# Fitting a helical minibinder to a Dietzia RelE/ParE toxin

A tyrosine on a helical stretch of the target offers a binder a broad aromatic surface, with small nonpolar, polar and charged side chains nearby. The target is a type II toxin-antitoxin system RelE/ParE family toxin from Dietzia, possibly a single domain of it.

Target sequence: MDVEYATKKLERTCNSSRLLKKEFGAPAGKAVEKRIVQLRTADCMDDLKYVTGKWHEMSGDLKGEWAAHLTPNWRIVVVPVGNDAVQVVRIEDYH

Starting binder, 64 residues: MKKRRLELFEPLRKAFIKAFDEFDDILDEFAGGDGDEEIFEAMFKLQIRFAKLMKRLKKEIEND

Predicted structure:
Amino acid sequence: MDVEYATKKLERTCNSSRLLKKEFGAPAGKAVEKRIVQLRTADCMDDLKYVTGKWHEMSGDLKGEWAAHLTPNWRIVVVPVGNDAVQVVRIEDYH
Amino acid sequence: MKKRRLELFEPLRKAFIKAFDEFDDILDEFAGGDGDEEIFEAMFKLQIRFAKLMKRLKKEIEND
């Protein structure tokens, strides 16, 4: 899928291994890189149910959003855009 | 028979993902963390191919 970003800051950060490591630390930064490669490799959101990273569709008020684990407490959140693209919305600490 | 085969899909999916979680951990340690995007991309392509196969098999069982 094509990968889009909700903000220019997210786009710059997620496309730089150095900035990812600086902002999130080496383990979480590497995990973000892997999750973005997964998104580029998948053909649709349902494919993510069969890959590593514990991808899942969010429920309740967050309908349509999907999340994956980066570290035990950190998540990447995305939303599908049409049939063949996905937007990275946020990277957040979930304690 | 049909019901049992359908019940095995979730365990099979989980077992497949668990094996790749373990491989991913070993590869991170072995490769040292840099310049391994090509290997991880190849791994994810295999996982997507497995996803397509599993979805097709599930539909075939449901349609029998």

Every structure and outcome here comes from computational prediction, and none reflects a measured affinity.

The binder meets the site with two helices joined by a loop. Its R13, I17, F50, A51, M54 and K55 surround that tyrosine, target Y50. F44 and I48 cover the middle of the site, while D24 and D28 form salt bridges with target K34. Throughout, residues belong to the binder unless marked as the target's, and each design is made from and compared with the best design so far.

## The faces toward target Y50 and K34

F20N+A51F is predicted to be harmful, so the starting binder stays. Originally, A51 on helix 2 rests against target Y50, and F20 on helix 1 grazes target T52. The new design cannot be placed reliably. A phenyl ring may crowd the space that alanine fills, or asparagine may remove nonpolar support from helix 1.

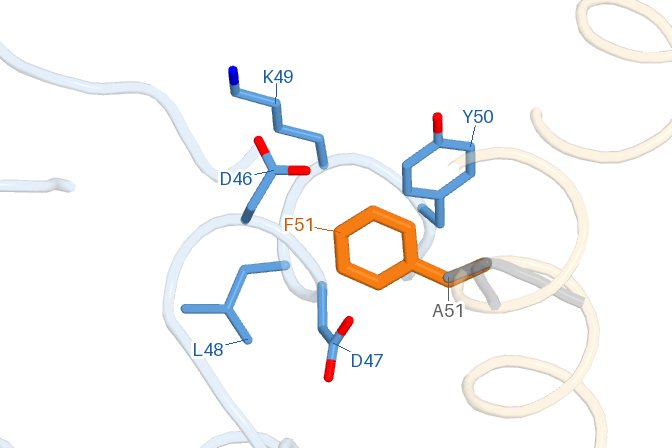
A51F overlaid on the earlier pose near target D47, K49 and Y50, with the old side chain gray, the new one orange and target residues blue. Each close-up shows one of several predicted models, with close polar atoms joined by dashes; only those that persist from model to model count as bonds in the text.

D24E+F40Y+F44Y is predicted to be helpful and becomes the best design so far. On helix 1, the longer E24 keeps the salt bridge to target K34 and adds a hydrogen bond to target T52. On helix 2, Y40 reaches target K30 as well as K34, while Y44 stays against target K34, V37 and Q38 but leaves T41. The added reach plausibly outweighs the losses, which include D36's salt bridge to target K30, though no single replacement can take the credit.

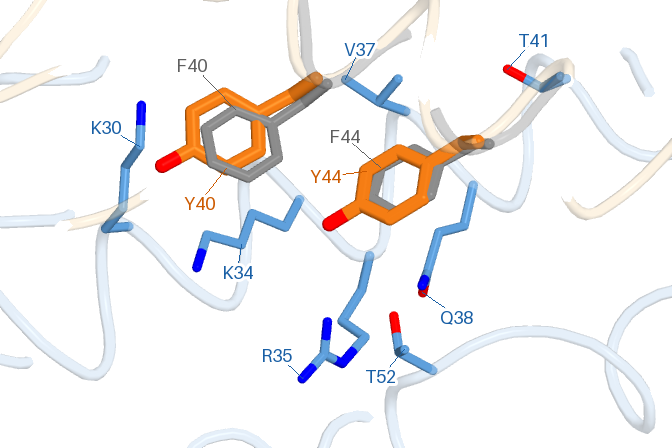
F44Y and F40Y beside target K30, K34, V37, Q38 and T41.

For F20K+K52E, the prediction is strongly harmful, and no dependable binding arrangement emerges. K52 on helix 2 normally pairs with target D43, so glutamate would set like charges together. Lysine at position 20 also puts a charge in place of a nonpolar ring. Either could be responsible.

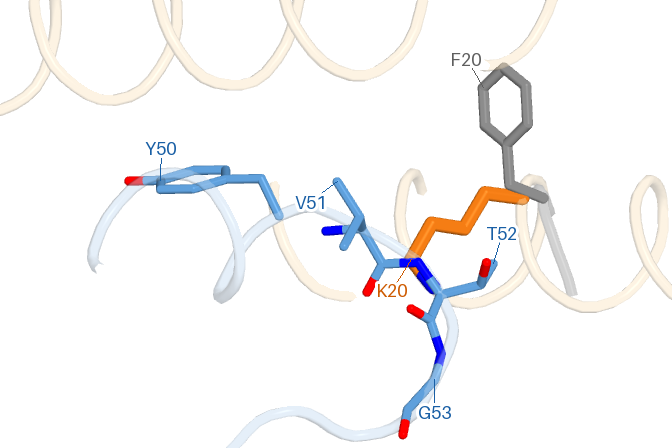
F20K superimposed on the earlier pose, near target Y50, V51, T52 and G53.

Q47T+I48L, in helix 2, is predicted to be harmful. Q47 lies against target V51, whereas the shorter threonine only skims target Y50 and V51. L48 keeps isoleucine's partners, target T41, A42, D47 and V51. Lost reach at position 47 is one likely cost, although leucine's different branching may also fit less well.

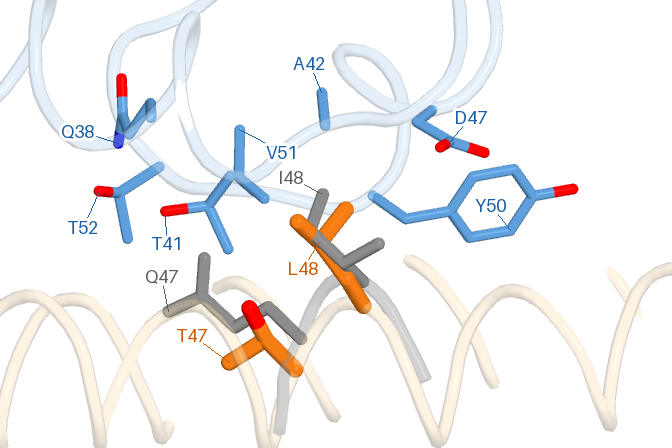
I48L and Q47T with target T41, A42, D47, Y50 and V51.

Y44R+K55R is expected to be very harmful. Beforehand, Y44 covers target K34, V37 and Q38, and K55 pairs with target D47 while touching target Y50. Where the new design sits is uncertain. K55R preserves the charge, so suspicion falls more on R44, which trades an aromatic face for a positive group beside target K34.

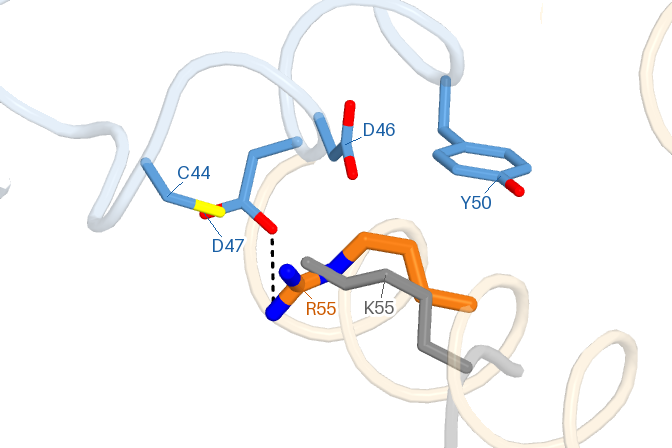
K55R near target D46, D47 and Y50.

E24R+Q47E is also predicted to be very harmful, with no trustworthy model of the complex. Arginine reverses the charge that lets E24 pair with target K34. Glutamate at position 47 would bring a charge against nonpolar target V51, where shedding water could be costly.

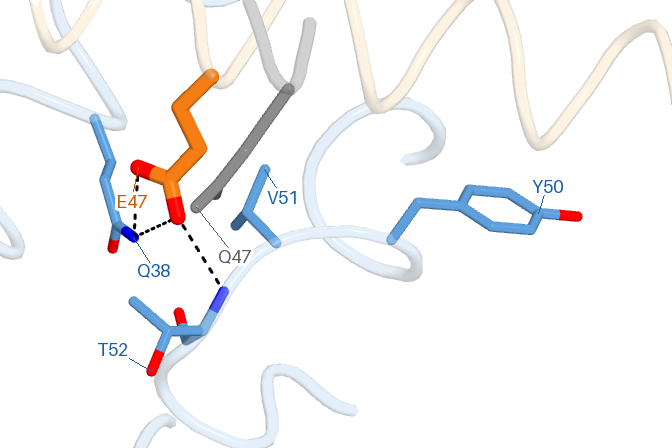
Q47E beside target Q38, Y50, V51 and T52.

## The helices and loop along target K30, K34 and T52

The prediction marks F20T+Y40E+E41W as strongly harmful. Y40 lies along target K30 and K34, but E40 makes only a salt bridge to target K30. W41 touches target V37 just as glutamate does, and T20, like phenylalanine, hardly reaches target T52. An ion pair may be poor compensation for a ring against the lysines' hydrocarbon stems, though the other replacements could contribute.

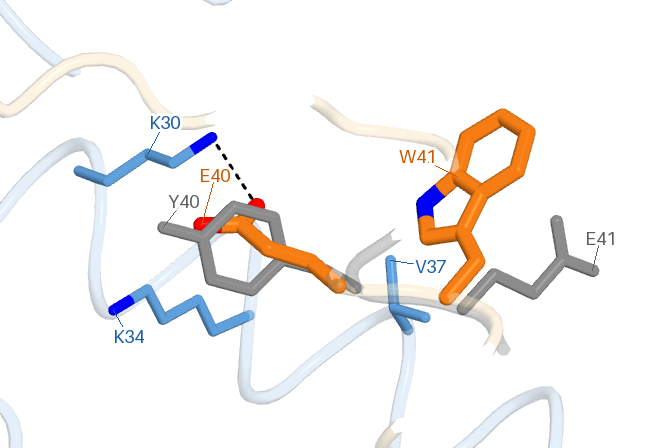
Y40E and E41W facing target K30, K34 and V37.

F16L+F20E+E41D is predicted to be very harmful and leaves the binder's placement unresolved. Before the change, F16 and F20 only brush target Y50 and T52, respectively, while E41 meets target V37. Such light contacts explain little. Perhaps the two rings support the binder's own fold, which a charge at position 20 could disturb.

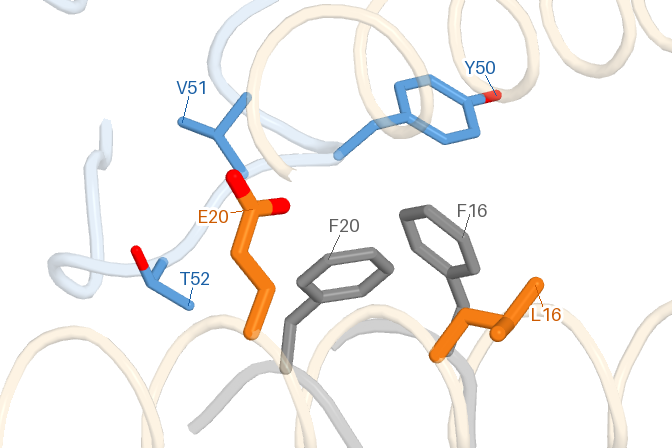
F20E and F16L overlaid on the earlier pose beside target Y50, V51 and T52.

With E24D+K52L, the computed outcome is again strongly harmful. D24 retains the salt bridge to target K34 but gives up the hydrogen bond to target T52. Leucine cannot reproduce K52's ion pair with target D43, and I48 loses contact with target D47 and V51. Removing polar links on both helices may loosen the interface between them.

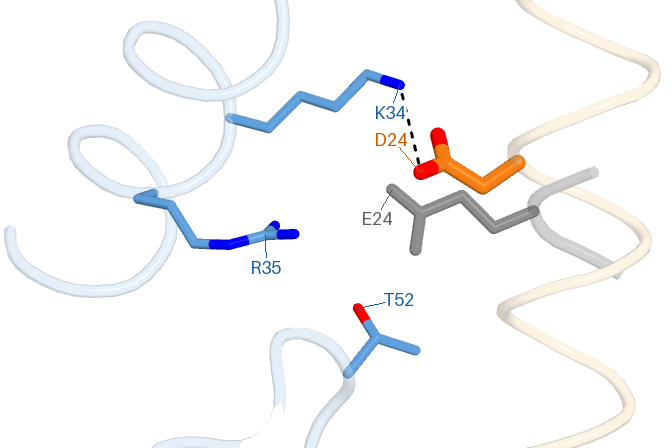
E24D with target K34, R35 and T52.

F20M+G35V is predicted to be helpful, and both replacements are carried forward. In the loop, G35 has no lasting partner, whereas valine rests against target K30. M20 remains at the fringe of target T52 but, unlike the asparagine, lysine, threonine and glutamate tried there, stays nonpolar. Elsewhere, R13 settles against target K49 and F16 against target Y50, suggesting that one or both replacements seat helix 1 better.

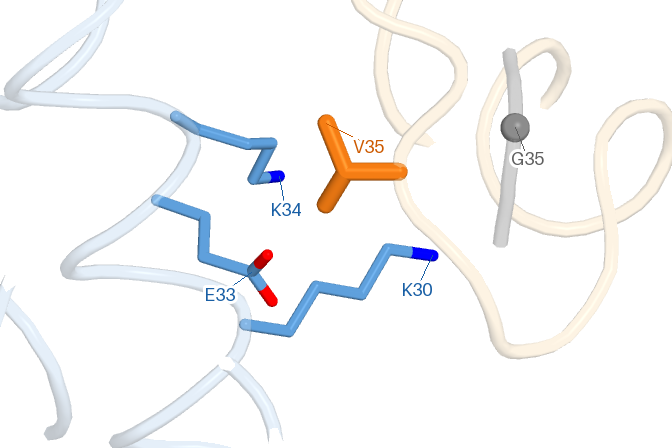
G35V near target K30, E33 and K34, with the old binder superimposed on the new pose.

E37D+Y40F is predicted to be harmless, but brings no gain and is not kept. Shortening E37 on helix 2 removes its contact with target V37, while F40 lies against target K34 as tyrosine does. Neither the lost contact nor the hydroxyl at position 40 seems essential here.

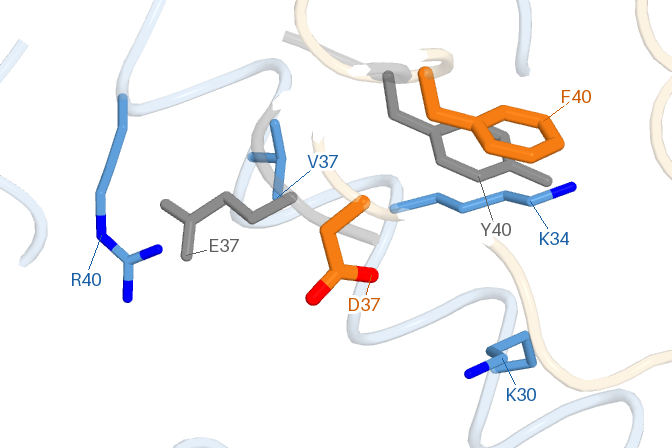
Y40F and E37D beside target K30, K34, V37 and R40.

D21E+R49A comes out as helpful in the prediction and becomes the best design so far. On helix 1, D21 scarcely reaches target T52. Glutamate, one methylene longer, lies against it and hydrogen-bonds to the backbone of target G53. Position 49 on helix 2 has no stable target contact before or after. E21 thus offers the more direct explanation, although helix-favoring alanine may help indirectly.

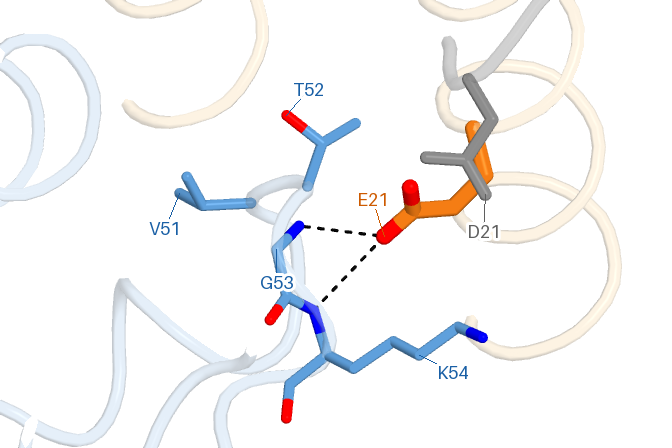
D21E alongside target V51, T52, G53 and K54.

## The central patch at target T41 and V51, and its flanks

D34G+I48F is predicted to be very harmful. F48 keeps isoleucine's partners and adds target Q38 and L48, yet R13 no longer rests against target K49, nor F16 against target Y50. The larger ring may wedge the binder out of position. Loop residue 34 has no persistent contact in either form, but glycine could make the loop more mobile.

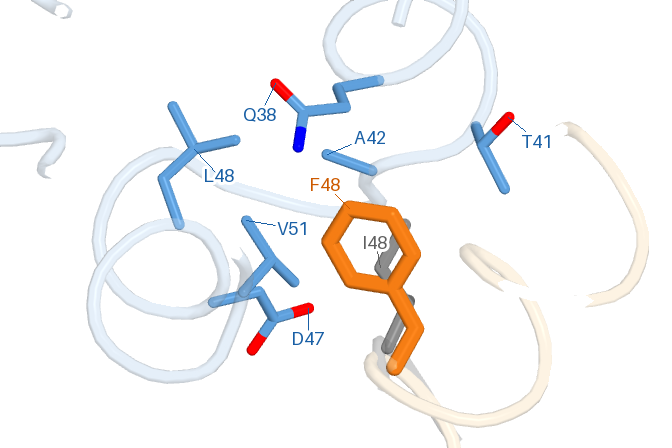
I48F among target Q38, T41, A42, D47, L48 and V51.

F9H+I48F is expected to be harmful. On helix 1, histidine turns a glancing contact with target Y50 into a closer one with a hydrogen bond. F48 again reaches target L48, and the same R13 and F16 contacts disappear, along with I17's contact to target V51. The recurrence points toward excess bulk at position 48, although I48F is never tested alone.

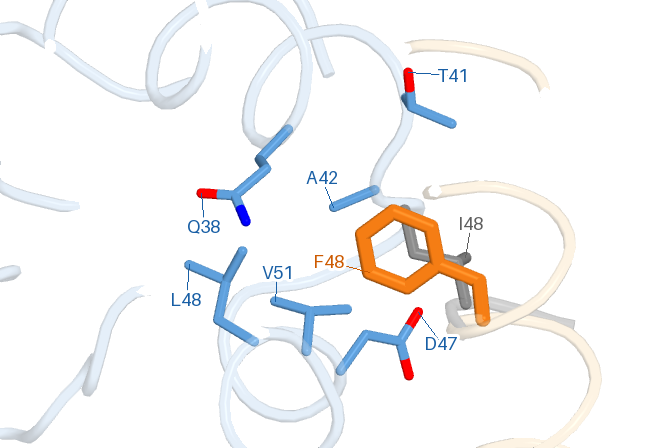
I48F with target T41, A42, D47, L48 and V51.

In the prediction, F9I+Y40L is harmless, and the best design so far stays unchanged. I9 is as marginal to target Y50 as phenylalanine, and L40 maintains the contact with target K34. New salt bridges from E21 to target K54 and from D34 to target K30 bring no net gain. Position 40 apparently accepts nonpolar surface without a ring.

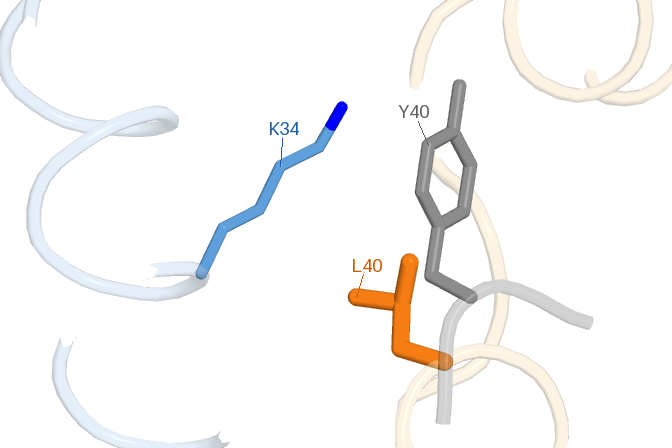
Y40L next to target K34.

E21Y+E37Y is predicted to be strongly harmful. Y21 preserves the contacts with target T52 and G53 and adds a hydrogen bond to the backbone of target K54. Y37 reaches target V37, which E37 no longer holds. These local gains do not explain the outcome. The cost may lie farther along helix 1, where R13 loses its hydrogen bond to the backbone of target K49 and F16 leaves target Y50.

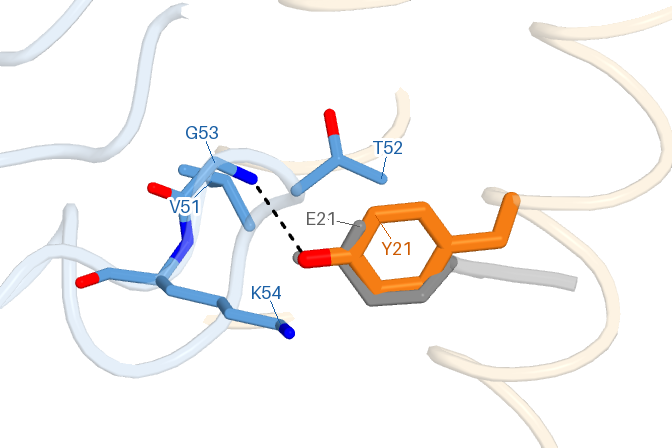
E21Y beside target V51, T52, G53 and K54.

## The rim at target Y50 and the helix bearing target K34

R13I+Y44N is computed to be very harmful. I13 still touches target Y50, but its side chain cannot donate arginine's hydrogen bond to the backbone of target K49. The small, polar N44 only skirts target K34, V37 and Q38, which tyrosine covers. Each helix appears to lose an anchor, and their shares of the damage cannot be separated.

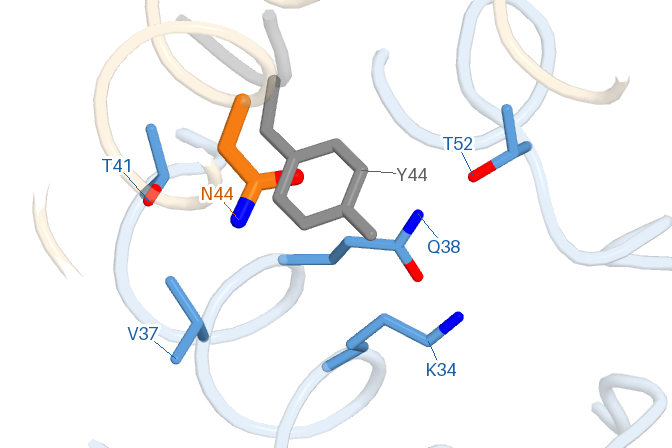
Y44N facing target K34, V37, Q38 and T41.

F16L+Y40L is predicted to be harmful. L16 fails to hold the contact that F16 makes with target Y50, and F50 leaves that tyrosine too. L40 still meets target K34. Since Y40L appears harmless alongside F9I, losing the ring at position 16 is the likelier cause.

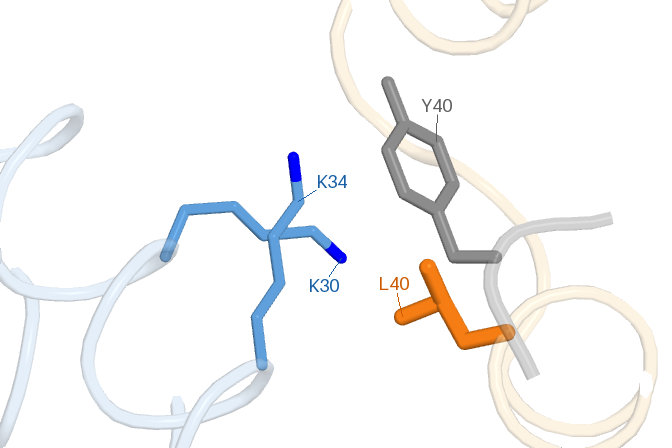
Y40L near target K30 and K34.

For D28E+K45E, the predicted effect is harmful. E28 on helix 1 keeps the salt bridge to target K34, and E45 on helix 2 keeps the contact with target T41, so the direct contacts give no explanation. Elsewhere, F16 leaves target Y50 and A51 leaves target D47. Reversing the charge at position 45 may suit the acidic region around target D43 and D47 poorly.

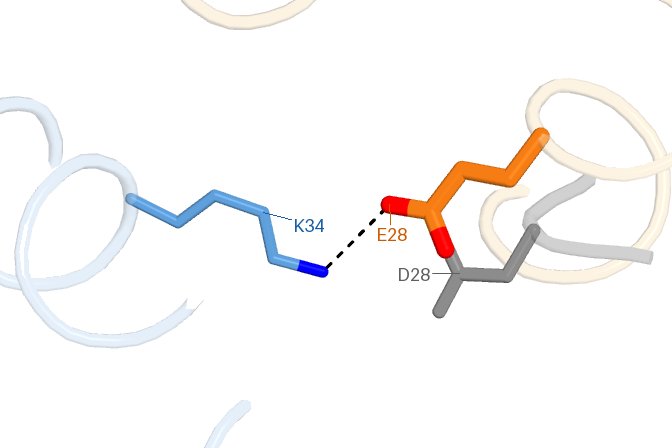
D28E beside target K34.

## The whole interface

The best design overall combines D24E+F40Y+F44Y, F20M+G35V and D21E+R49A. It is predicted to be far better than the starting binder, and its interface is modelled with confidence.

Final sequence: MKKRRLELFEPLRKAFIKAMEEFEDILDEFAGGDVDEEIYEAMYKLQIAFAKLMKRLKKEIEND

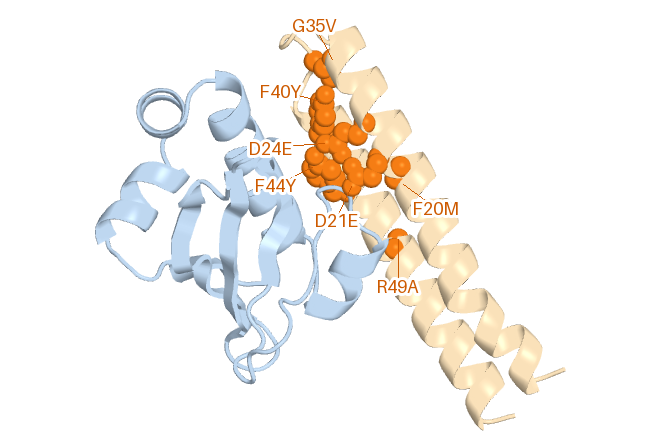
The final complex, with the target pale blue, the binder pale orange and side chains that differ from the start as orange spheres.

Because every design changes several residues, preferences at single positions remain inferences. Around target Y50, the predictions favor a nonpolar enclosure made of F16, I17, F50, a small A51 and M54, with R13 hydrogen-bonding to the backbone of target K49. In the center, they favor an aromatic residue at position 44, glutamine at 47 and isoleucine at 48. Position 40 accepts tyrosine, phenylalanine or leucine against target K34, position 20 fares best when nonpolar, and valine suits loop position 35.

At the edges, the predictions favor matching charge and sufficient reach: glutamate at 21 for target T52 and G53, glutamate at 24 for target K34 and T52, aspartate at 28 for target K34, and lysine at 52 for target D43.

They disfavor charge reversals at 24, 45 and 52, polar side chains at 20, a bulky ring at 48, and loss of the rings at 16 and 44. Extra local contacts are not predicted to pay off when R13 and F16 lose their hold around target K49 and Y50.